# Tuning a minibinder against an actinomycete luciferase-like domain

The target, a luciferase-like domain-containing protein from Actinomycetes: MPSVPVVVGDDVANCAELVRWYAALYVGGMGSREQNFYNQLATRMGYGDAAREVQDLYLAKRHRDAAAAVPLEFIDRTSLLGSKERIADKLREFADAGVTTLSVTLFVGDREDGVRTLRTVAEALDLAGVGK

The starting binder, 90 residues long: QPFTLFVISEYNGGIVISFTFEYDEDDEDDNKRRVKIEVTVYNNNDDDVREEESAEADFEFPDDEDVSFSSVFEIALELVDLLLLRLRLR

Here is the predicted structure of the unmutated complex.
């Protein structure tokens, strides 16, 4: 299971900006054009045109352009972004879809911010009722 | 019914924490919940040699007692601090 980005903040669009490089790496840069599982996932979710553009740009070494081409909706559907309450809603959606194992990736500059982010995720899991 | 949380730090190394919620598998009735916490801390140095320390803890709770992720996370933080100290002393 791929790691799910977590960014806590007041503005979802700003949170997503921290994730764009990560999304571009996986959609555009992981594997070959024919065997990129993350690109295929984005395509199955309905983002096939964007996924192709991201891959073309990334393989051409235009990494910032590739990141800009990743749709916000795709990032939001595959990440835990925003307030504790918004993250809890997303975690409930994952649980309803049968997710029982969650791996998270943090985008923070030090341990204290990382602990704060993880504490927020733990509180969100409690709010979502996951595992009960 | 198990739930596992993995945490991957992107800062100079990593911390992996796993929480597993499950029932006791003994032949007694399913009146107890178990929480398994596994923590690994590691660093990568310039020559890609990985140093790591690990610990685990198992807890049993009565079925009618709420076990929250928040309370289990605080226990995991104590393990992280211990393991980071052990890593420094190597």
């Amino acid at each position: 299971m791929p790691s799910v980005p977590v960014v806590v903040g007041d503005d979802v669009a700003n949170c997503a900006e921290l994730v764009r490089w990560y999304a571009a790496l996986y959609v555009g840069g992981m594997g070959s054009r024919e065997q990129n599982f993350y690109n295929q996932l984005a395509t199955r979710m309905g983002y096939g045109d964007a996924a192709r553009e991201v891959q073309d740009l990334y393989l051409a070494k235009r990494h910032r352009d590739a990141a800009a081409a990743v749709p916000l909706e795709f990032i939001d559907r595959t990440s835990l972004l925003g307030s504790k309450e918004r993250i809890a809603d997303k975690l409930r959606e994952f649980a309803d879809a049968g997710v029982t194992t969650l791996s998270v990736t943090l985008f923070v500059g030090d341990r204290e911010d990382g602990v704060r982010t993880l504490r927020t995720v733990a509180e969100a899991l409690d709010l979502a009722g996951v595992g009960k | 019914q198990p739930f596992t949380l993995f945490v991957i730090s992107e800062y100079n190394g990593g911390i992996v924490i796993s929480f597993t919620f499950e029932y006791d598998e003994d032949d007694e009735d399913d009146n107890k919940r178990r929480v398994k916490i596994e923590v690994t801390v590691y660093n990568n140095n310039d020559d890609d040699v990985r140093e790591e320390e690990s610990a685990e803890a198992d807890f049993e709770f009565p079925d009618d007692e709420d076990v929250s992720f928040s309370s289990v996370f605080e226990i995991a933080l104590e393990l992280v601090d211990l393991l980071l100290l052990r890593l420094r002393l190597r």

The site consists of a target strand (T101 to L106), the helix beside it (R111 to D126) and the adjoining loops. The binder pairs its first strand with the target strand and lays its helix against the target helix. Any residue numbered above 90 is the target's, and lower numbers are the binder's unless stated otherwise.

All structures and binding effects here are computed estimates, and none has been tested experimentally. Each trial starts from the best design so far, called the parent sequence.

## The binder helix and the middle of strand 1

In trial 1, F73E is likely a setback. F73, on the binder helix, rests against target L118, R119 and A122, whereas the glutamate variant has no reliable docked structure. Even with an arginine nearby, a charge seems a poor fit for this largely nonpolar patch.

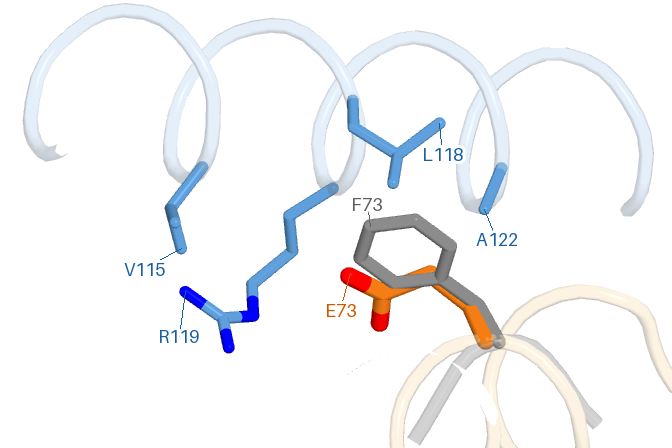
F73E near target V115, L118, R119 and A122, with the old side chain gray, the new one orange and target residues blue. Here and below, any dashes link polar atoms that lie close in one sampled model; the description keeps to bonds found in a majority of the models.

With F69E (trial 2), the binder is expected to bind less tightly. F69 covers target A122 and L125, and its backbone hydrogen-bonds to D126. The variant cannot be placed with confidence, plausibly because it trades nonpolar packing for a negative charge beside an aspartate.

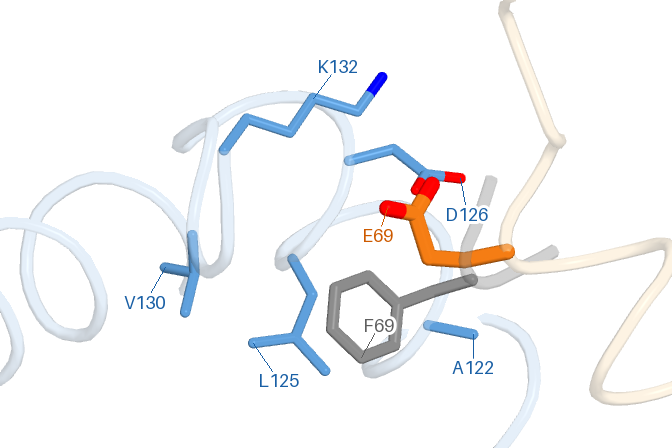
F69E overlaid on the parent's pose, with target A122, L125, D126, V130 and K132.

The predicted effect of I8T (trial 3) is neutral. I8 only grazes the target strand, while threonine hydrogen-bonds to V104 and T105, and neighboring V7 reaches L106. These additions bring no clear benefit, so the parent stays.

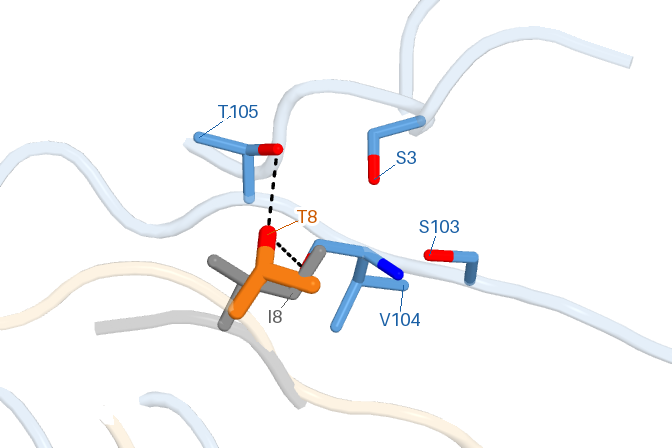
I8T beside target S3, S103, V104 and T105.

For E10S (trial 4), modeled binding comes out level with the parent. Neither side chain at this strand position holds a lasting target contact, and F3 slipping off target L102 carries no evident cost.

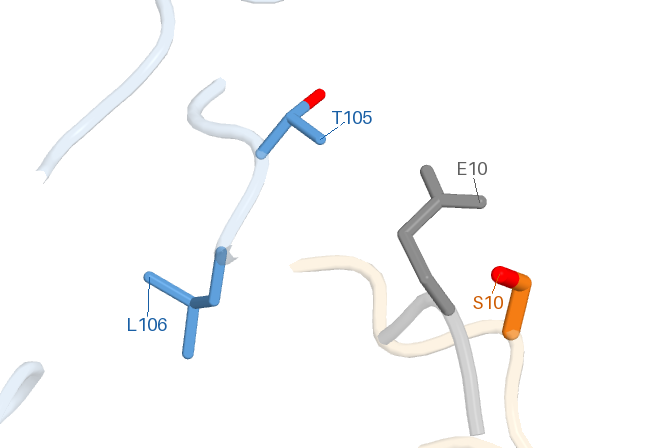
E10S with target T105 and L106.

Versus the parent, E10D (trial 5) is probably an equally good binder. Aspartate keeps the charge on a shorter side chain and likewise finds no stable partner. Neither change at position 10 is kept.

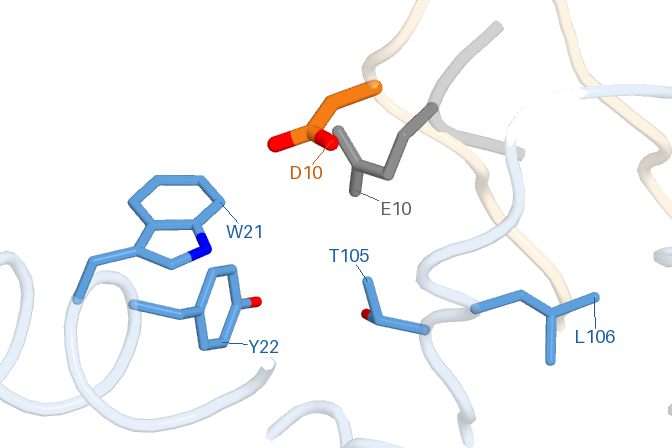
E10D with target W21, Y22, T105 and L106.

Trial 6, S70F with E74L, is likely a step backward. On the binder helix, S70 hydrogen-bonds to target D126 and E74 forms a salt bridge with R119. Neither nonpolar replacement can do that with its side chain, and the docking becomes uncertain. The two changes cannot be judged separately here.

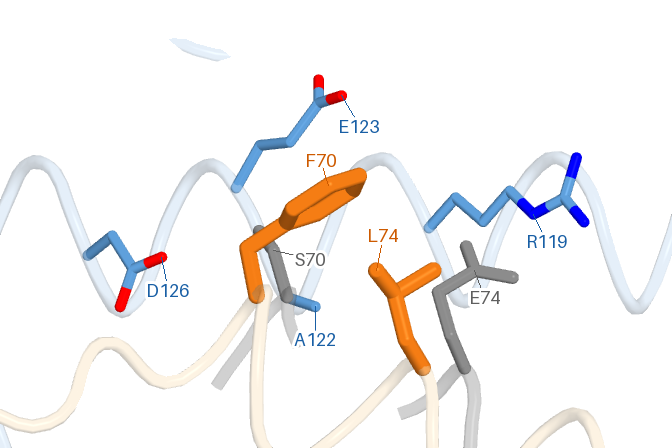
S70F and E74L facing target R119, A122, E123 and D126.

## The N-terminus and strand 1

With Q1S (trial 7), the binder is expected to bind more tightly, and this becomes the parent sequence. Neither residue consistently touches the target, but the binder repositions: D66 meets target K132, S70 meets E123 and F73 reaches V115, while F3 leaves L102. Any benefit looks indirect.

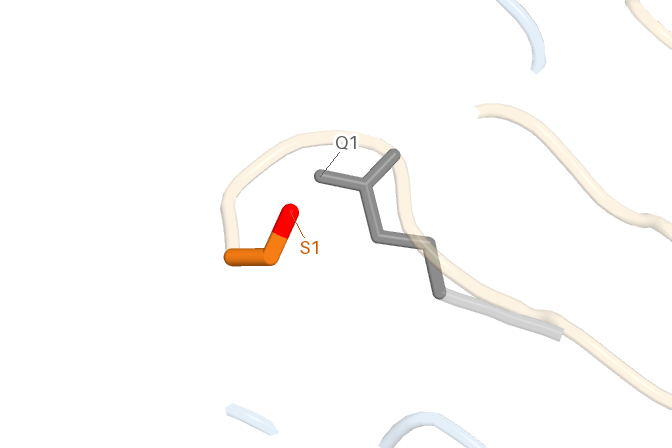
Q1S, with the old binder overlaid on the new pose and no target residue close enough to draw.

The computed effect of T4V plus E10Q (trial 8) is neutral, and both are dropped. T4 only brushes target T100 in this parent, whereas V4 makes a backbone hydrogen bond to it, which needs no particular side chain. Position 10 stays marginal, exchanging faint contact with V104 and L118 for faint contact with V108.

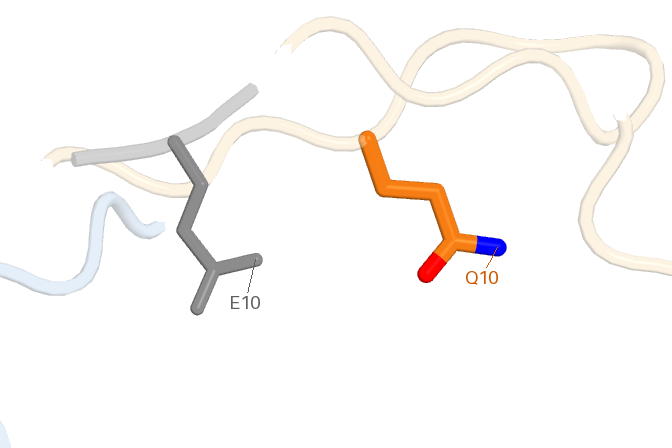
E10Q, with the old binder overlaid on the new pose and no target residue within drawing range.

For P2N with I8T (trial 9), the prediction is a large gain, and both carry forward. N2 skims target T100, where proline had no lasting contact, and T8 skims V104 and T105, where isoleucine grazed L102. Along the strand, F3, L5 and Y11 gain packing on L102, V104 and V108, respectively, though S70 leaves E123.

Removing proline may let the strand settle better. However, I8T was neutral only on an earlier parent and P2N is never tried alone, so the credit belongs to the pair.

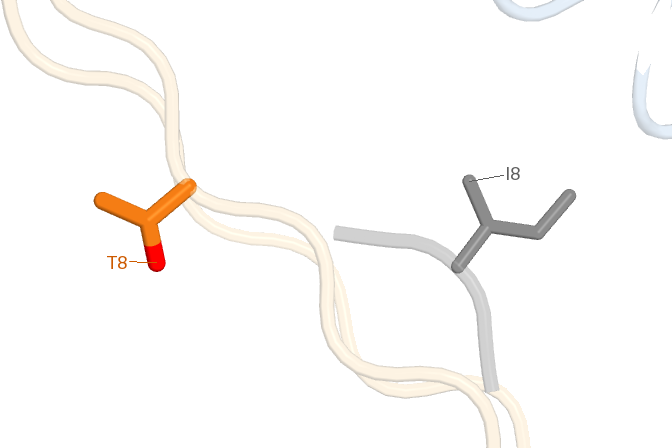
I8T, with the old binder overlaid on the new pose and no target residue near enough to show.

## Along the target helix

Versus the parent, F69W (trial 10) is probably a much weaker binder. Tryptophan keeps the contacts with target A122, L125 and D126, and replaces packing on V130 with a hydrogen bond to its backbone. V7 and T8 gain strand contacts, but F3 loses L102 and L125, and Y11 loses G114. The larger ring may crowd its neighbors in this background.

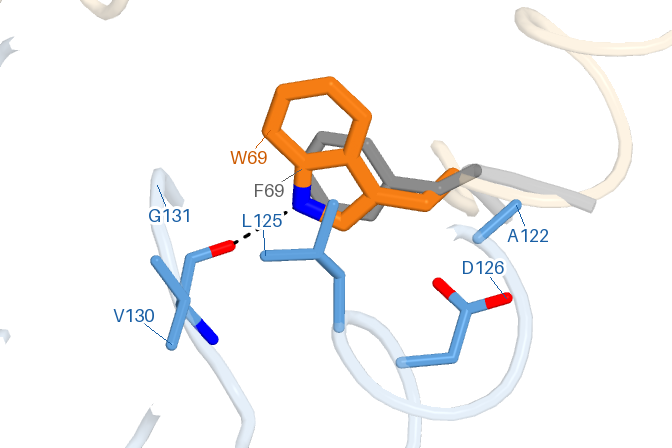
F69W among target A122, L125, D126, V130 and G131.

Trial 11, E25Y with D81S, is likely a major setback. E25, in a binder loop, only brushes target K132, and tyrosine makes no lasting contact. D81, on the helix, has a salt bridge to R111 that serine cannot replace. Y11 also loses G109, despite new contacts from T8, S9 and F69. The missing salt bridge is the natural suspect, though it is not isolated.

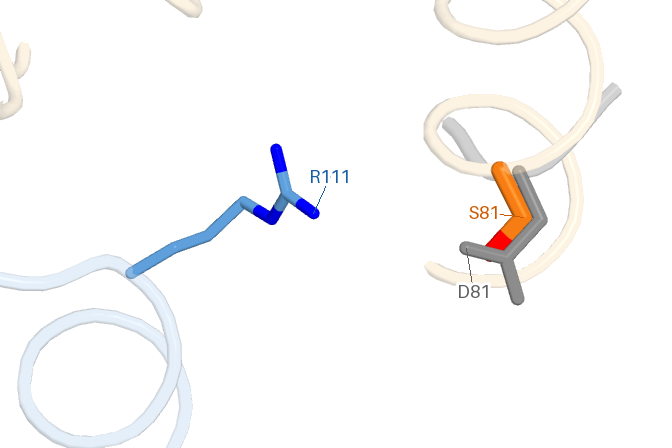
D81S and target R111.

With F69W and F73V together (trial 12), the binder is expected to bind more tightly, giving a new parent sequence. W69 packs against target A122, L125 and D126 and again hydrogen-bonds to the V130 backbone. V73 keeps L118 and A122 but gives up R119. V7 and T8 gain strand contacts, F3 trades L102 and L125 for G131, and N12 loses a backbone bond to G109.

Since F69W alone fared badly on the same parent, F73V makes the difference in the tryptophan background. The positions sit one helical turn apart, so shrinking one may make room for the other. F73V alone is untested.

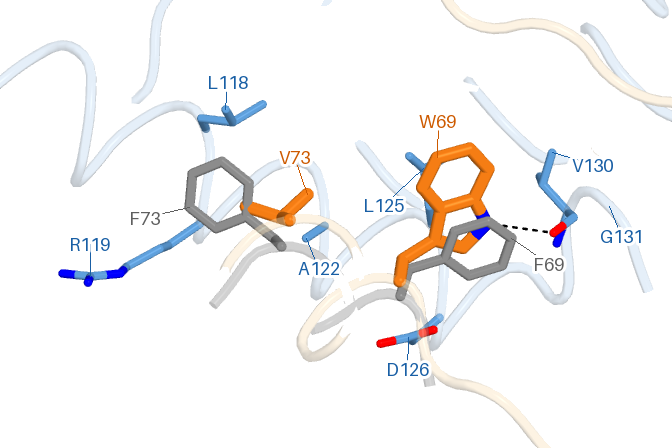
F69W and F73V against target L118, R119, A122, L125, D126, V130 and G131.

## Side chains of the binder sheet

The predicted effect of L5N plus I17T (trial 13) is a large reduction in binding. L5 lies against target L102 and V104, and I17, on the second strand, grazes L118. Neither polar replacement holds a contact. The binder shifts, gaining contacts through F19, Y23 and D66 while F3 and F6 lose some of theirs. Losing leucine from a nonpolar surface may matter most, but the changes come together.

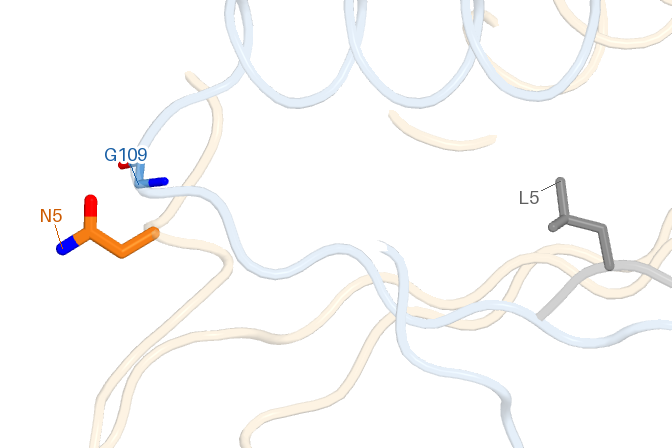
L5N, with the old binder overlaid on the new pose and target G109 drawn.

For V7Y (trial 14), modeled binding falls far below the parent. Valine fits among target V104, L106 and L118, where strand meets helix, but tyrosine keeps only L106. T4 loses its backbone bond to T100, and L5 loses L102 as F3 moves from T100 onto it. The ring is probably too bulky here.

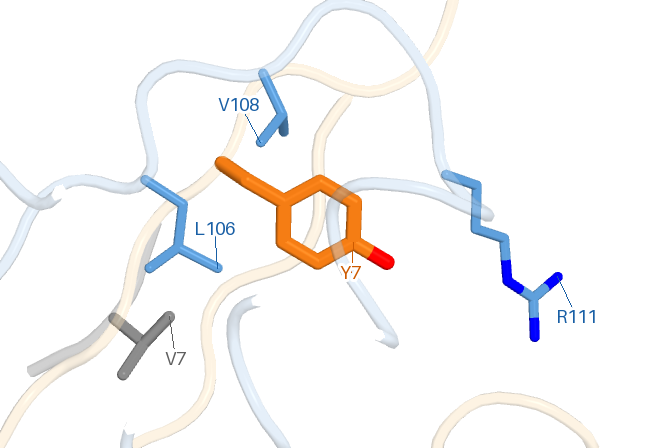
V7Y with target L106, V108 and R111.

## Around target D126 and V130

Versus the parent, W69A (trial 15) is probably a far weaker binder. Alanine still touches target A122 and L125 and keeps the backbone bond to D126, but loses the packing on D126 and the bond to V130. F3 moves from G131 to L125, and D66 loses a salt bridge to K132. With valine at 73, a methyl group likely leaves this area underfilled.

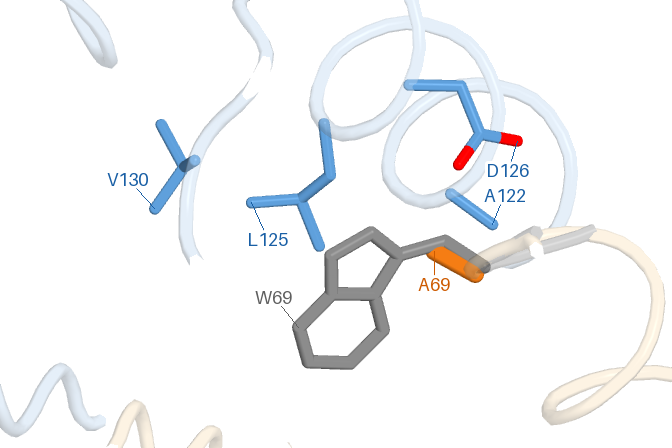
W69A beside target A122, L125, D126 and V130.

In trial 16, S68P is likely an improvement, and it is kept. Both residues merely brush target D126 from the loop just before the binder helix. S1 gains packing on G131 and a backbone bond to K132, F3 returns from G131 to L102, and T8 loses its bond to T105. Proline may stiffen the entry to the helix, though the contacts do not establish that.

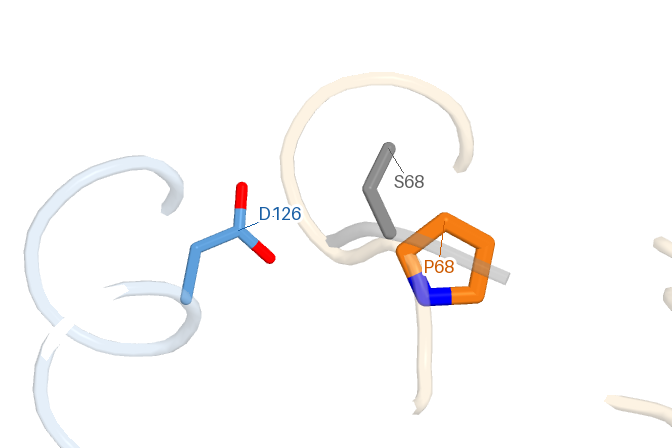
S68P next to target D126.

With F3Y and Y23F (trial 17), the binder is expected to bind much less tightly. F3 nestles among target T100, L102, L125 and V130, while tyrosine loses both leucines. On the second strand, F23 lacks the contact Y23 made with G131. The binder shifts: V67 bonds to G131, S1 lets go of G131 and K132, and L5 leaves L102. A hydroxyl may be unwelcome in the nonpolar pocket, but Y23F could also contribute.

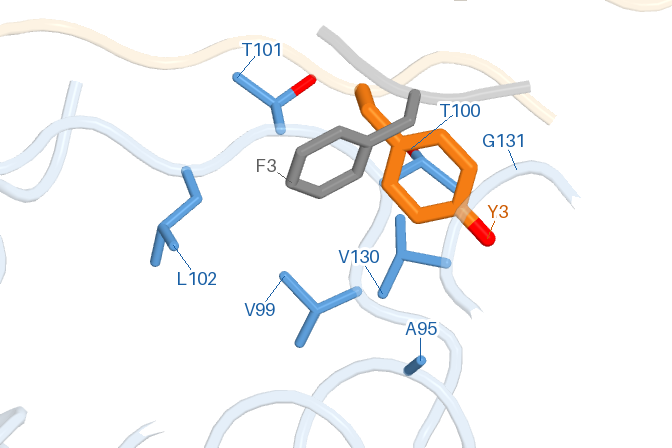
F3Y among target A95, V99, T100, T101, L102, V130 and G131.

The computed effect of S70E (trial 18) is a large reduction. Serine hydrogen-bonds to target D126, whereas the glutamate variant yields no dependable complex. Repulsion from D126 and nearby E123 is a plausible cause, as is extra bulk, which S70F also brought.

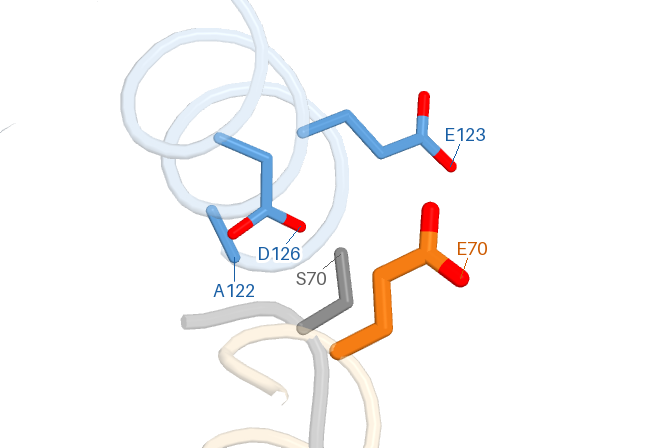
S70E overlaid on the parent's pose, with target A122, E123 and D126.

## What the target asks of a binder

The best design comes from trial 16 and carries Q1S, P2N, I8T, S68P, F69W and F73V. It has a confidently modeled interface and is predicted to bind far better than the start.

Its sequence: SNFTLFVTSEYNGGIVISFTFEYDEDDEDDNKRRVKIEVTVYNNNDDDVREEESAEADFEFPDDEDVPWSSVVEIALELVDLLLLRLRLR

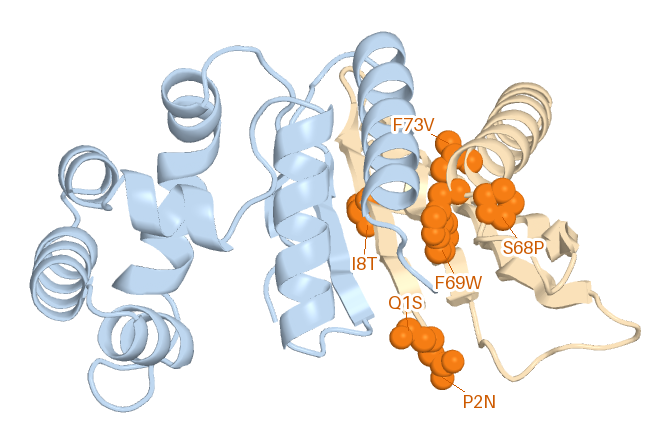
The final complex, with the target pale blue, the binder pale orange and side chains that differ from the start as orange spheres.

The predictions favor a binder strand whose backbone, at positions 4, 6 and 8, pairs with target T100 to L106. Its side chains should fit the nonpolar surface between the target's strand and helix: phenylalanine at 3, leucine at 5 and a compact valine at 7. Position 10 tolerates several polar residues. Serine at 1, asparagine at 2 together with threonine at 8, and proline at 68 appear to help mostly indirectly.

On the helix, the models prefer nonpolar residues over target L118, A122 and L125, sized as a pair: tryptophan at 69 with valine at 73. The polar border is best served by keeping a small hydrogen-bond donor at 70 for D126 and acids at 74 and 81 for R119 and R111, although those acids are only changed alongside other residues.

The predictions argue against glutamate at 69, 70 or 73, tyrosine at 7, alanine at 69, and tryptophan at 69 while 73 remains phenylalanine. More tentatively, they also disfavor polar groups at 3 and 5.